Q: The target is a SUEL-type lectin domain-containing protein from Acereae, possibly just one domain of it: MNKDVNTLVLLEEISSNPSLVSFKTVVVGTACGNAYENKTLELSCQGRPIAGVLFASFGDPRGSCGSFTKGTCDAQEDVLSIIQKECIAKESCSIQVIEEKLSKTSCKNIVKRLAVEAVC

The starting design is an 85-residue minibinder: QNSASPLRIEAAGKRKRLLIIKEKNKATFYFRQKNKLHKLEVTARGSDIEPSPSFKDGKFEIDIRVDGYRFRVIIDDNKVEIEAQ

Predicted structure:
Amino acid sequence: MNKDVNTLVLLEEISSNPSLVSFKTVVVGTACGNAYENKTLELSCQGRPIAGVLFASFGDPRGSCGSFTKGTCDAQEDVLSIIQKECIAKESCSIQVIEEKLSKTSCKNIVKRLAVEAVC
Amino acid sequence: QNSASPLRIEAAGKRKRLLIIKEKNKATFYFRQKNKLHKLEVTARGSDIEPSPSFKDGKFEIDIRVDGYRFRVIIDDNKVEIEAQ
């Protein structure tokens, strides 16, 4: 429980029809991780369906959960779409980190990684 | 498999990401502030929601049209503001 300010502060705007829309805000979890090539990446929203994918990179991703970025080399094909197909609407998913399942990359002389951040 | 047309928008300015999932009457926004992932749901009563996002000056600005009314959602590192037009 965080006693600091809930930083999601909605400044109400005036409307003559206040029932037209409603706004609802909550802090949610993530299913996030990375795995090296030839391993399996497991993602789970712990009993809730995975709602979407914020980040996916296969190659040389940098950073950690919450701060992933793509590195200097990355997949040539749309890895984000592959992760979406494997994970969306499921409570958990398991991704084999191999080029056959994901994509070839421009990476040379490194062991590649898959990094994914999904929202619950 | 989705009859509604989910809109997934990623803006990567300085490691900032906004995911928008649009359904018929609902737009859901996912974004990070202060290392927490926030979910904002905007639900319209019986009307389609039309979000139109942009990224300016380090902020996400999303124009939302509902039944001729317009709102602007502004998301920065610390807060979410909603302005009617």
């Amino acid at each position: 429980m965080n006693k600091d300010v809930n930083t999601l502060v909605l400044l109400e705007e005036i409307s003559s029809n206040p029932s037209l829309v409603s706004f609802k805000t909550v802090v949610v979890g993530t299913a996030c991780g990375n795995a090296y090539e030839n391993k399996t990446l497991e993602l789970s929203c712990q009993g809730r369906p995975i709602a979407g994918v914020l980040f996916a990179s296969f190659g040389d991703p940098r950073g950690s959960c919450g701060s992933f970025t793509k590195g200097t080399c990355d997949a040539q094909e749309d890895v984000l779409s592959i992760i979406q197909k494997e994970c969306i609407a499921k409570e958990s998913c398991s991704i084999q980190v191999i080029e056959e399942k994901l994509s070839k990359t421009s990476c040379k002389n490194i062991v590649k990684r898959l990094a994914v951040e999904a929202v619950c | 498999q989705n009859s509604a047309s989910p809109l997934r928008i990623e803006a990567a300015g300085k490691r900032k990401r906004l995911l928008i999932i649009k359904e018929k009457n609902k737009a859901t926004f996912y974004f990070r502030q202060k290392n927490k992932l926030h979910k904002l749901e905007v639900t319209a009563r019986g009307s389609d929601i039309e979000p139109s996002p942009s990224f300016k000056d380090g902020k996400f600005e999303i124009d939302i049209r509902v039944d001729g009314y317009r709102f602007r959602v502004i998301i920065d590192d610390n807060k979410v503001e909603i302005e009617a037009q």

Where do they meet?

A: The binder's fourth strand pairs with the target strand running from S22 to V28, while its second and third strands reach target L54, F55 and E117. Every structure and binding outcome here is predicted by computation, not measured.

Q: Is binding better after R8->Q + K79->I + E83->D, or not?

A: Predicted binding is about unchanged, so the starting design stays. Binder R8 only grazes the target, whereas Q8 rests on target L54 and hydrogen-bonds to its backbone, to no evident benefit. Positions 79 and 83 remain peripheral.

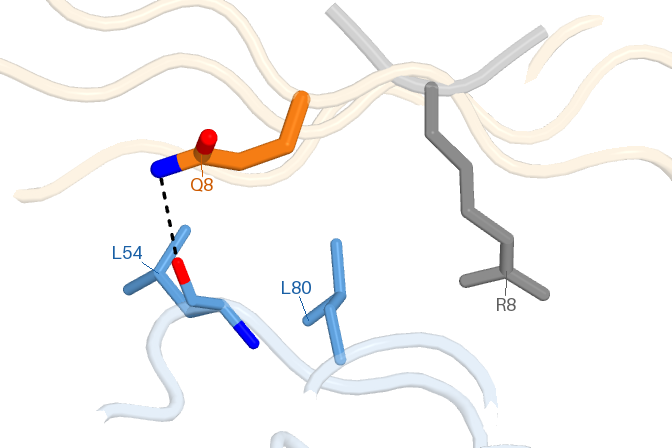
R8->Q near target L54 and L80, with the old side chain gray and overlaid on the new pose, the new one orange and target residues blue. In every panel, a dashed line is a polar contact in that particular model; the text counts only contacts that most of the models share.

Q: Is R17->S + Y30->L + V80->I an improvement or a regression?

A: A large predicted regression, with no reliable placement of the binder. In the starting design, R17 lies against target L54 and F55, Y30 covers target V28 and V119, and V80 touches target L8. Shortening the first two may strip away hydrophobic contact.

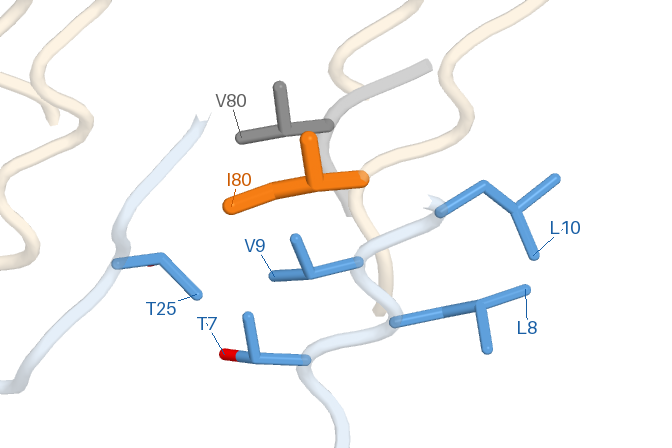
V80->I with target L8, L10 and T25.

Q: How does K34->G + L37->H fare?

A: About equally in the prediction, and it is not kept. Binder H37 gives up leucine's side-chain contact with target V28 but hydrogen-bonds to target E117, perhaps an even trade. Position 34 has no lasting contact either way.

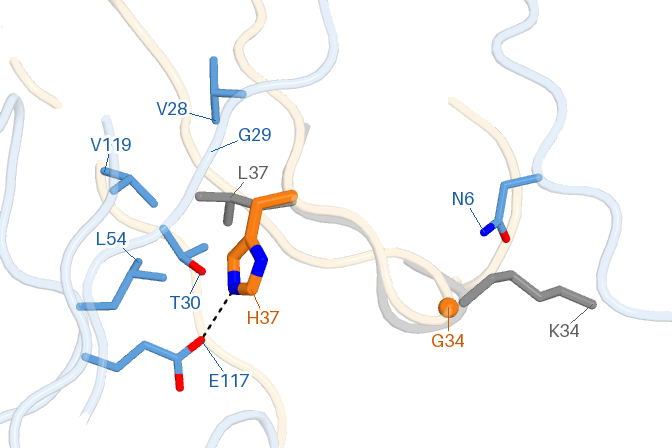
L37->H + K34->G with target V28, T30 and E117.

Q: Should S5->A + L37->V be considered a gain of binding?

A: Yes, a predicted gain, making it the best design so far. Binder V37 still pairs with target V28 and touches V28 and T30, but trades V119 for L54. Valine favors strands and may steady this pairing. Position 5 makes no stable contact, though it could help indirectly.

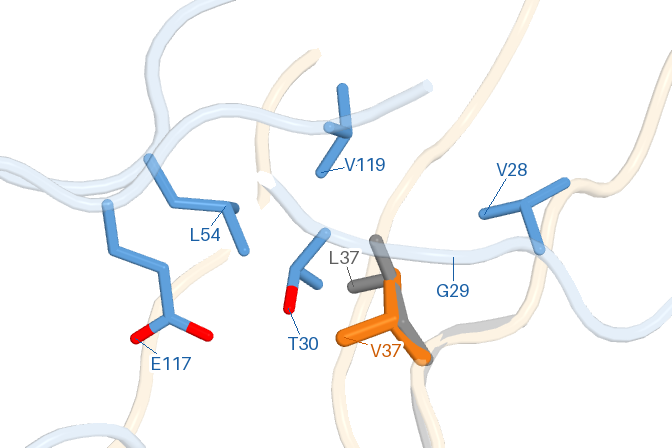
L37->V with target V28, T30 and L54.

Q: Is binding better after R15->K + F71->D?

A: It is predicted to match the best design so far, which stays. Binder D71 loses phenylalanine's contact with target V21, still touches F23 and hydrogen-bonds to S16, so polar bonding may offset lost packing. K15 loses a glancing contact with target T69.

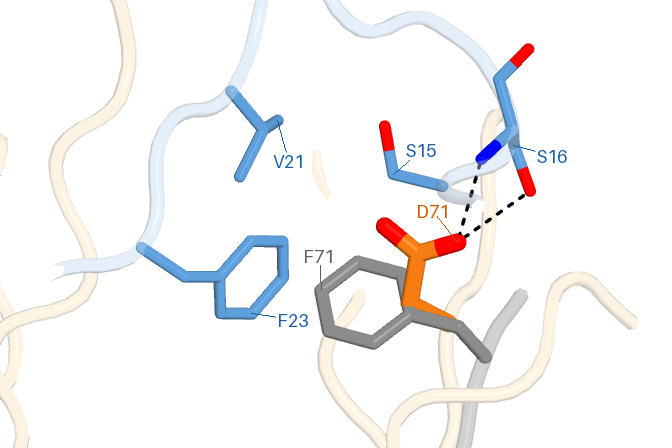
F71->D with target S16, V21 and F23.

Q: Does R17->Y + L19->V + R32->K improve or regress?

A: It is predicted to regress. Binder Y17 keeps target F55 but loses L54 and arginine's hydrogen bond to the F68 backbone, a possible cause. V19 moves from target G52 to L54, and K32 preserves the salt bridge to target E117.

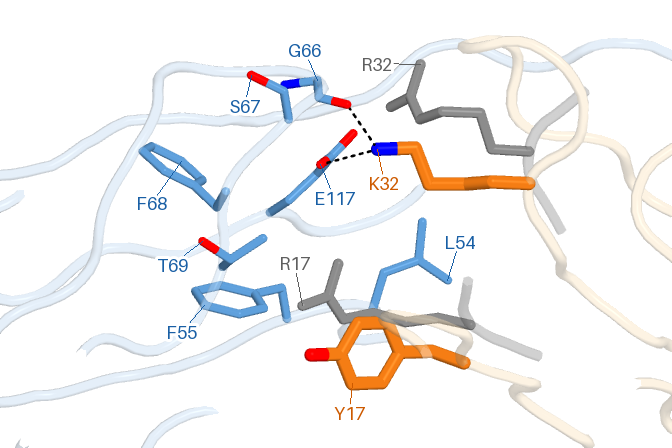
R32->K + R17->Y with target F55, F68 and E117.

Q: How does K36->M + L40->Y + K79->H compare?

A: It fares worse in the prediction. Binder M36 still touches target V27, Y40 settles onto target F23 and T25, and H79 reaches target V5. Yet binder K39 loses a backbone hydrogen bond to target T25, so the bulky tyrosine may disturb the paired strands.

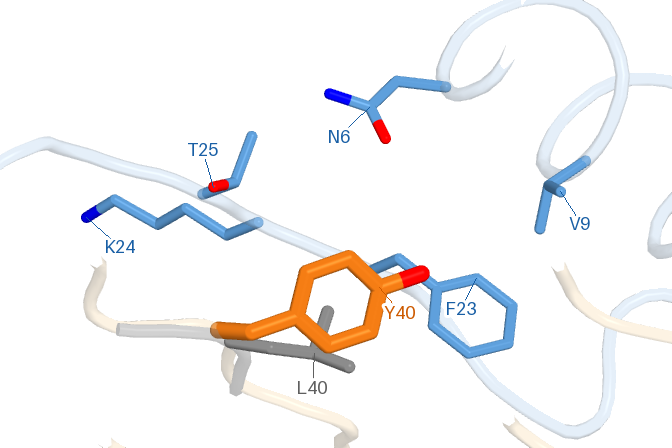
L40->Y with target F23 and T25.

Q: Does R17->K + I21->F + R32->K gain binding?

A: No, it is predicted to lose binding. Binder K17 hydrogen-bonds to the target L54 backbone instead of F68 and stops lying across L54 and F55. F21 leans on target A51, and K32 still pairs with target E117. Positive charge alone may not replace arginine's reach and flat end.

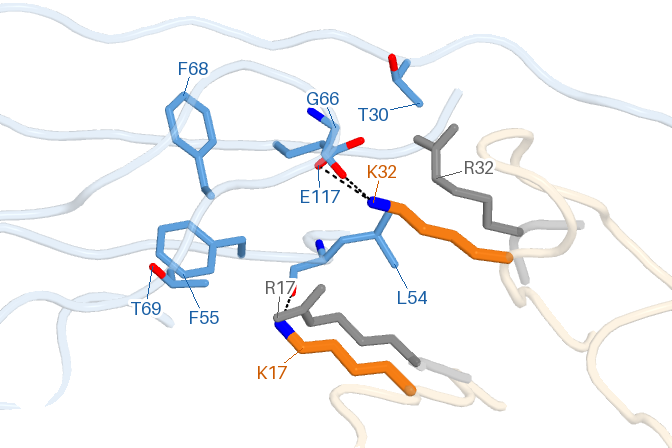
R32->K + R17->K with target L54, F55 and E117.

Q: Is binding better after K39->Q + E41->Y + V42->M?

A: No, predicted binding is worse. Binder Q39 loses the backbone bond to target T25, and Y41 cannot form glutamate's salt bridge with target K24. These losses may outweigh the contact M42 adds with target V21.

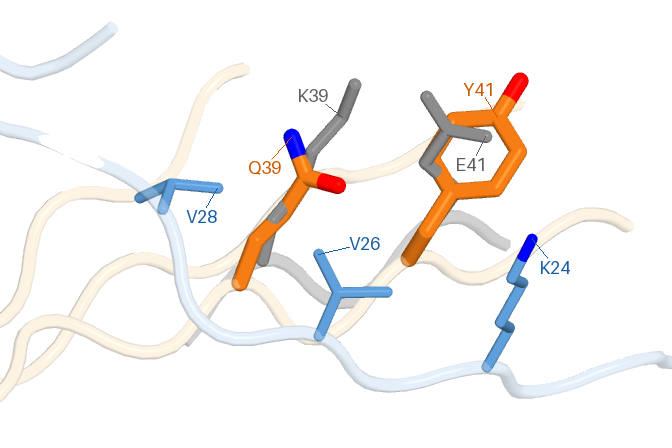
K39->Q + E41->Y with target K24, V26 and V28.

Q: Is G13->V + V42->Y an improvement or a regression?

A: A severe predicted regression. The binder shifts, its position 42 leaves target F23, and its T43 unpairs from target S22. Tyrosine may be too large here, although V13, which loses glycine's faint contact with target T69, could also strain its loop.

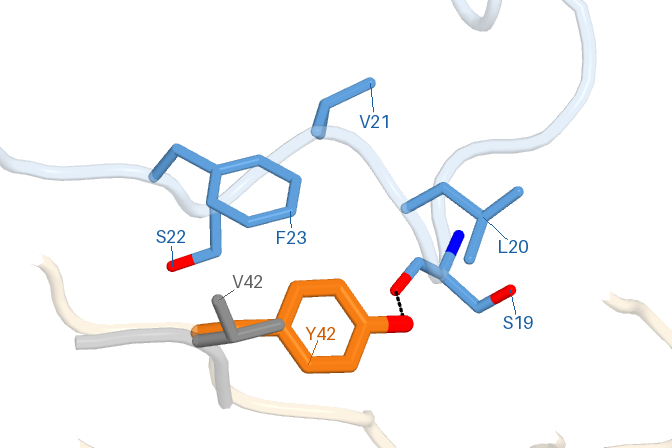
V42->Y with target V21, S22 and F23.

Q: How does H38->T + R45->K + F71->W fare?

A: It fares better in the prediction and becomes the best design so far. Binder W71 offers target V21 and F23 a broader ring, and L40 now rests on target F23 and T25. T38 leaves target T7, while K45 touches target L20 without arginine's backbone pairing. Fuller hydrophobic packing may explain the gain, but no edit is isolated.

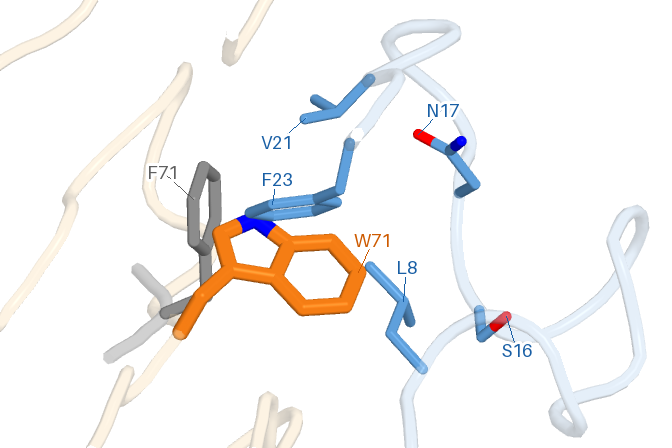
F71->W with target V21 and F23.

Q: Does R32->I + L40->I + V66->I count as a gain of binding?

A: No, the predicted loss is large, and no dependable pose emerges. Binder I32 cannot form a salt bridge with target E117. The other edits reshape side chains that sat on target F23, T25 and V21, so the cause is uncertain.

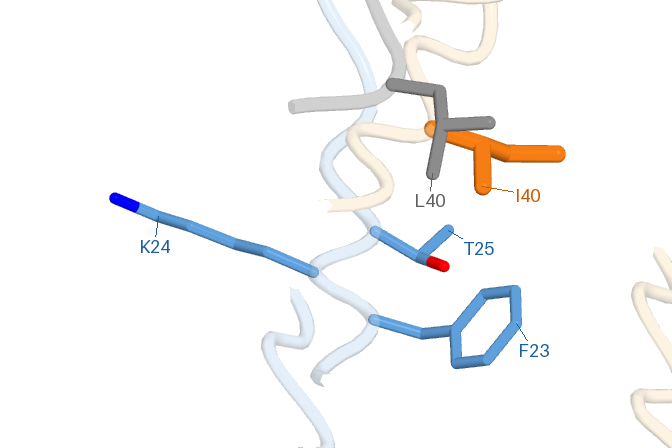
L40->I with target F23, K24 and T25.

Q: Is binding better after R17->I + L19->M + L40->E?

A: No, it is predicted to be far worse, and the binder moves. Its I17 loses target L54, F55 and F68, although M19 picks up L54. E40 hydrogen-bonds to target T25 but leaves F23, where a charge probably suits less well than leucine.

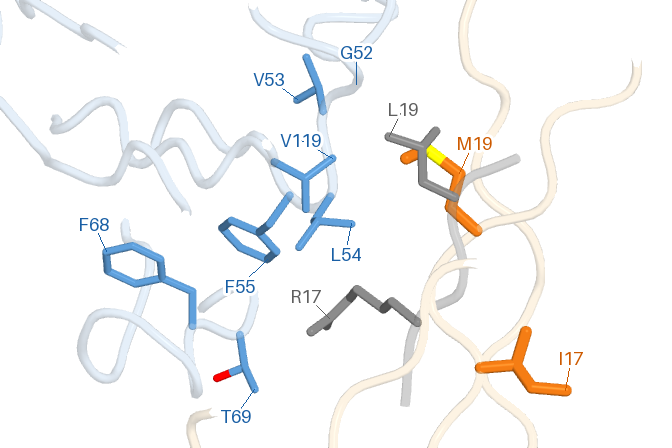
L19->M + R17->I with target G52, L54 and F55.

Q: Is R17->Y + R32->S + V42->T an improvement or a regression?

A: A large predicted regression, with a shifted pose. Binder Y17 still covers target L54 and F55, and T42 still meets target F23. But the hydrogen bond to target F68 and the salt bridge to target E117 are gone, suggesting that these polar links help position the binder.

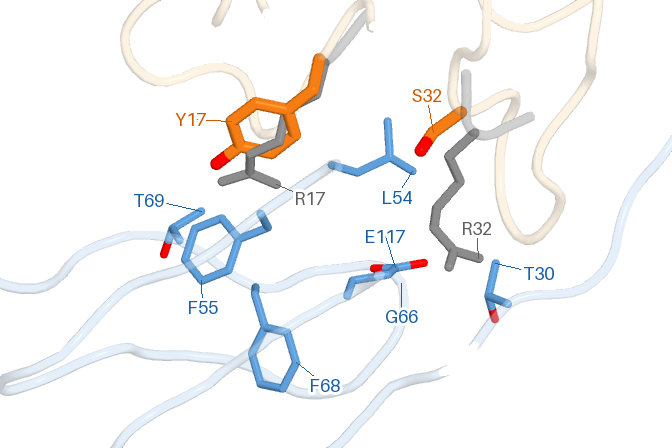
R17->Y + R32->S with target F55, F68 and E117.

Q: How does Y30->S + E41->A + V42->I compare?

A: It fares far worse in the prediction. Binder S30 keeps target V119 but loses V28, while A41 retains its pairing with target K24 and I42 stays on target F23. The binder shifts and its R17 lets go of target F68, perhaps because the tyrosine ring had braced that side.

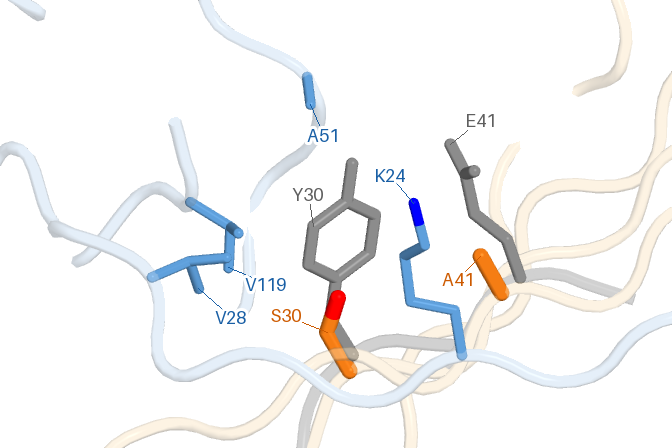
Y30->S + E41->A with target K24, V28 and V119.

Q: Should R8->V + R15->V + K34->R be considered a gain of binding?

A: Yes, it is predicted to gain, and becomes the best design so far. Binder V8 keeps target L80, gives up L54 and removes a positive charge near target K70. V15 leaves target T69, and R34 makes no lasting contact. Less repulsion may help, but the mutant with uncharged Q8 gained nothing, so that is tentative.

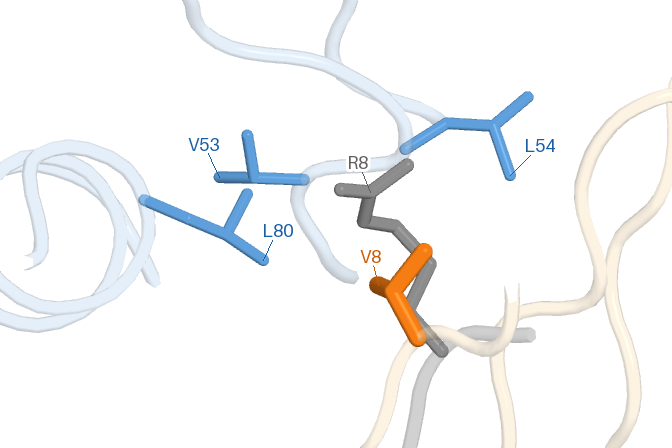
R8->V with target L54 and L80.

Q: Is binding better after R17->K + K39->I + Y69->F?

A: No, predicted binding is far worse. Binder K17 keeps arginine's contacts this time, I39 loses side-chain contact with target V26, and F69 reaches target P18. Binder V8 also leaves target L80. These modest changes do not readily explain so large a drop.

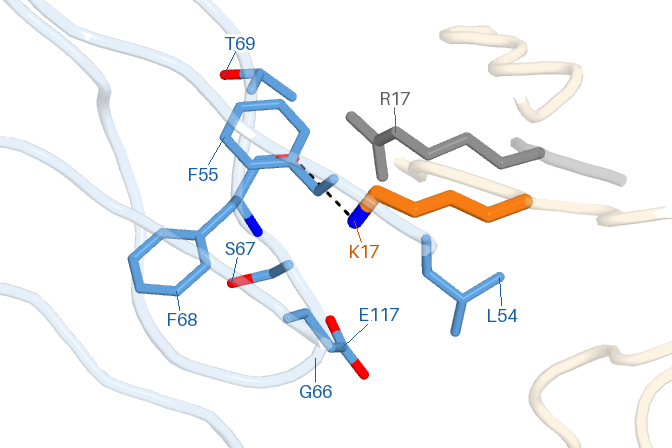
R17->K with target L54, F55 and F68.

Q: Which design is best overall?

A: The one carrying S5->A + R8->V + R15->V + K34->R + L37->V + H38->T + R45->K + F71->W. It has a confidently modelled interface and is predicted to bind far better than the start.

Its sequence is: QNSAAPLVIEAAGKVKRLLIIKEKNKATFYFRQRNKVTKLEVTAKGSDIEPSPSFKDGKFEIDIRVDGYRWRVIIDDNKVEIEAQ

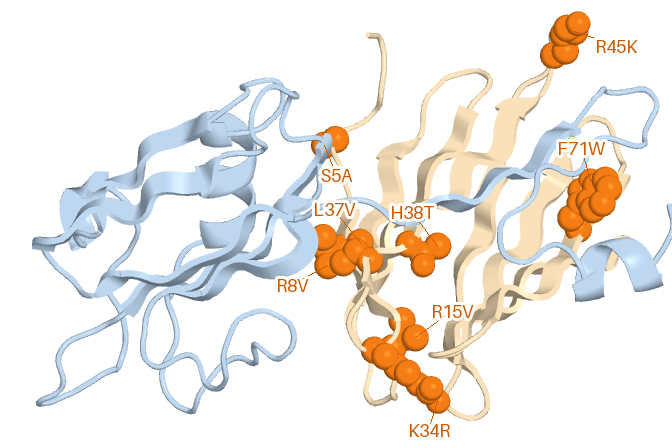
The whole final complex, with the target pale blue, the binder pale orange and side chains changed from the start as orange spheres.

Q: What does this target want from a binder?

A: The predictions favor backbone pairing from binder V37, K39, E41 and T43 to target V28, V26, K24 and S22. They favor hydrophobic cover around target F23 and V21 from binder L40, V42, V66, W71 and I82, though position 71 also tolerates aspartate. Binder Y30 supplies a ring over target V28 and V119, and V8 a small nonpolar group against target L80. They also favor arginine at binder 17, spanning target L54 and F55 and bonding to the F68 backbone, and at binder 32, pairing with target E117.

Every mutant that replaces binder R17, Y30, R32, L40 or V42 is predicted to bind worse. The predictions therefore argue against swapping those arginines, even for lysine, shrinking position 30, enlarging 42, or adding bulk or charge at 40. Since edits always come in groups, each individual preference remains an inference.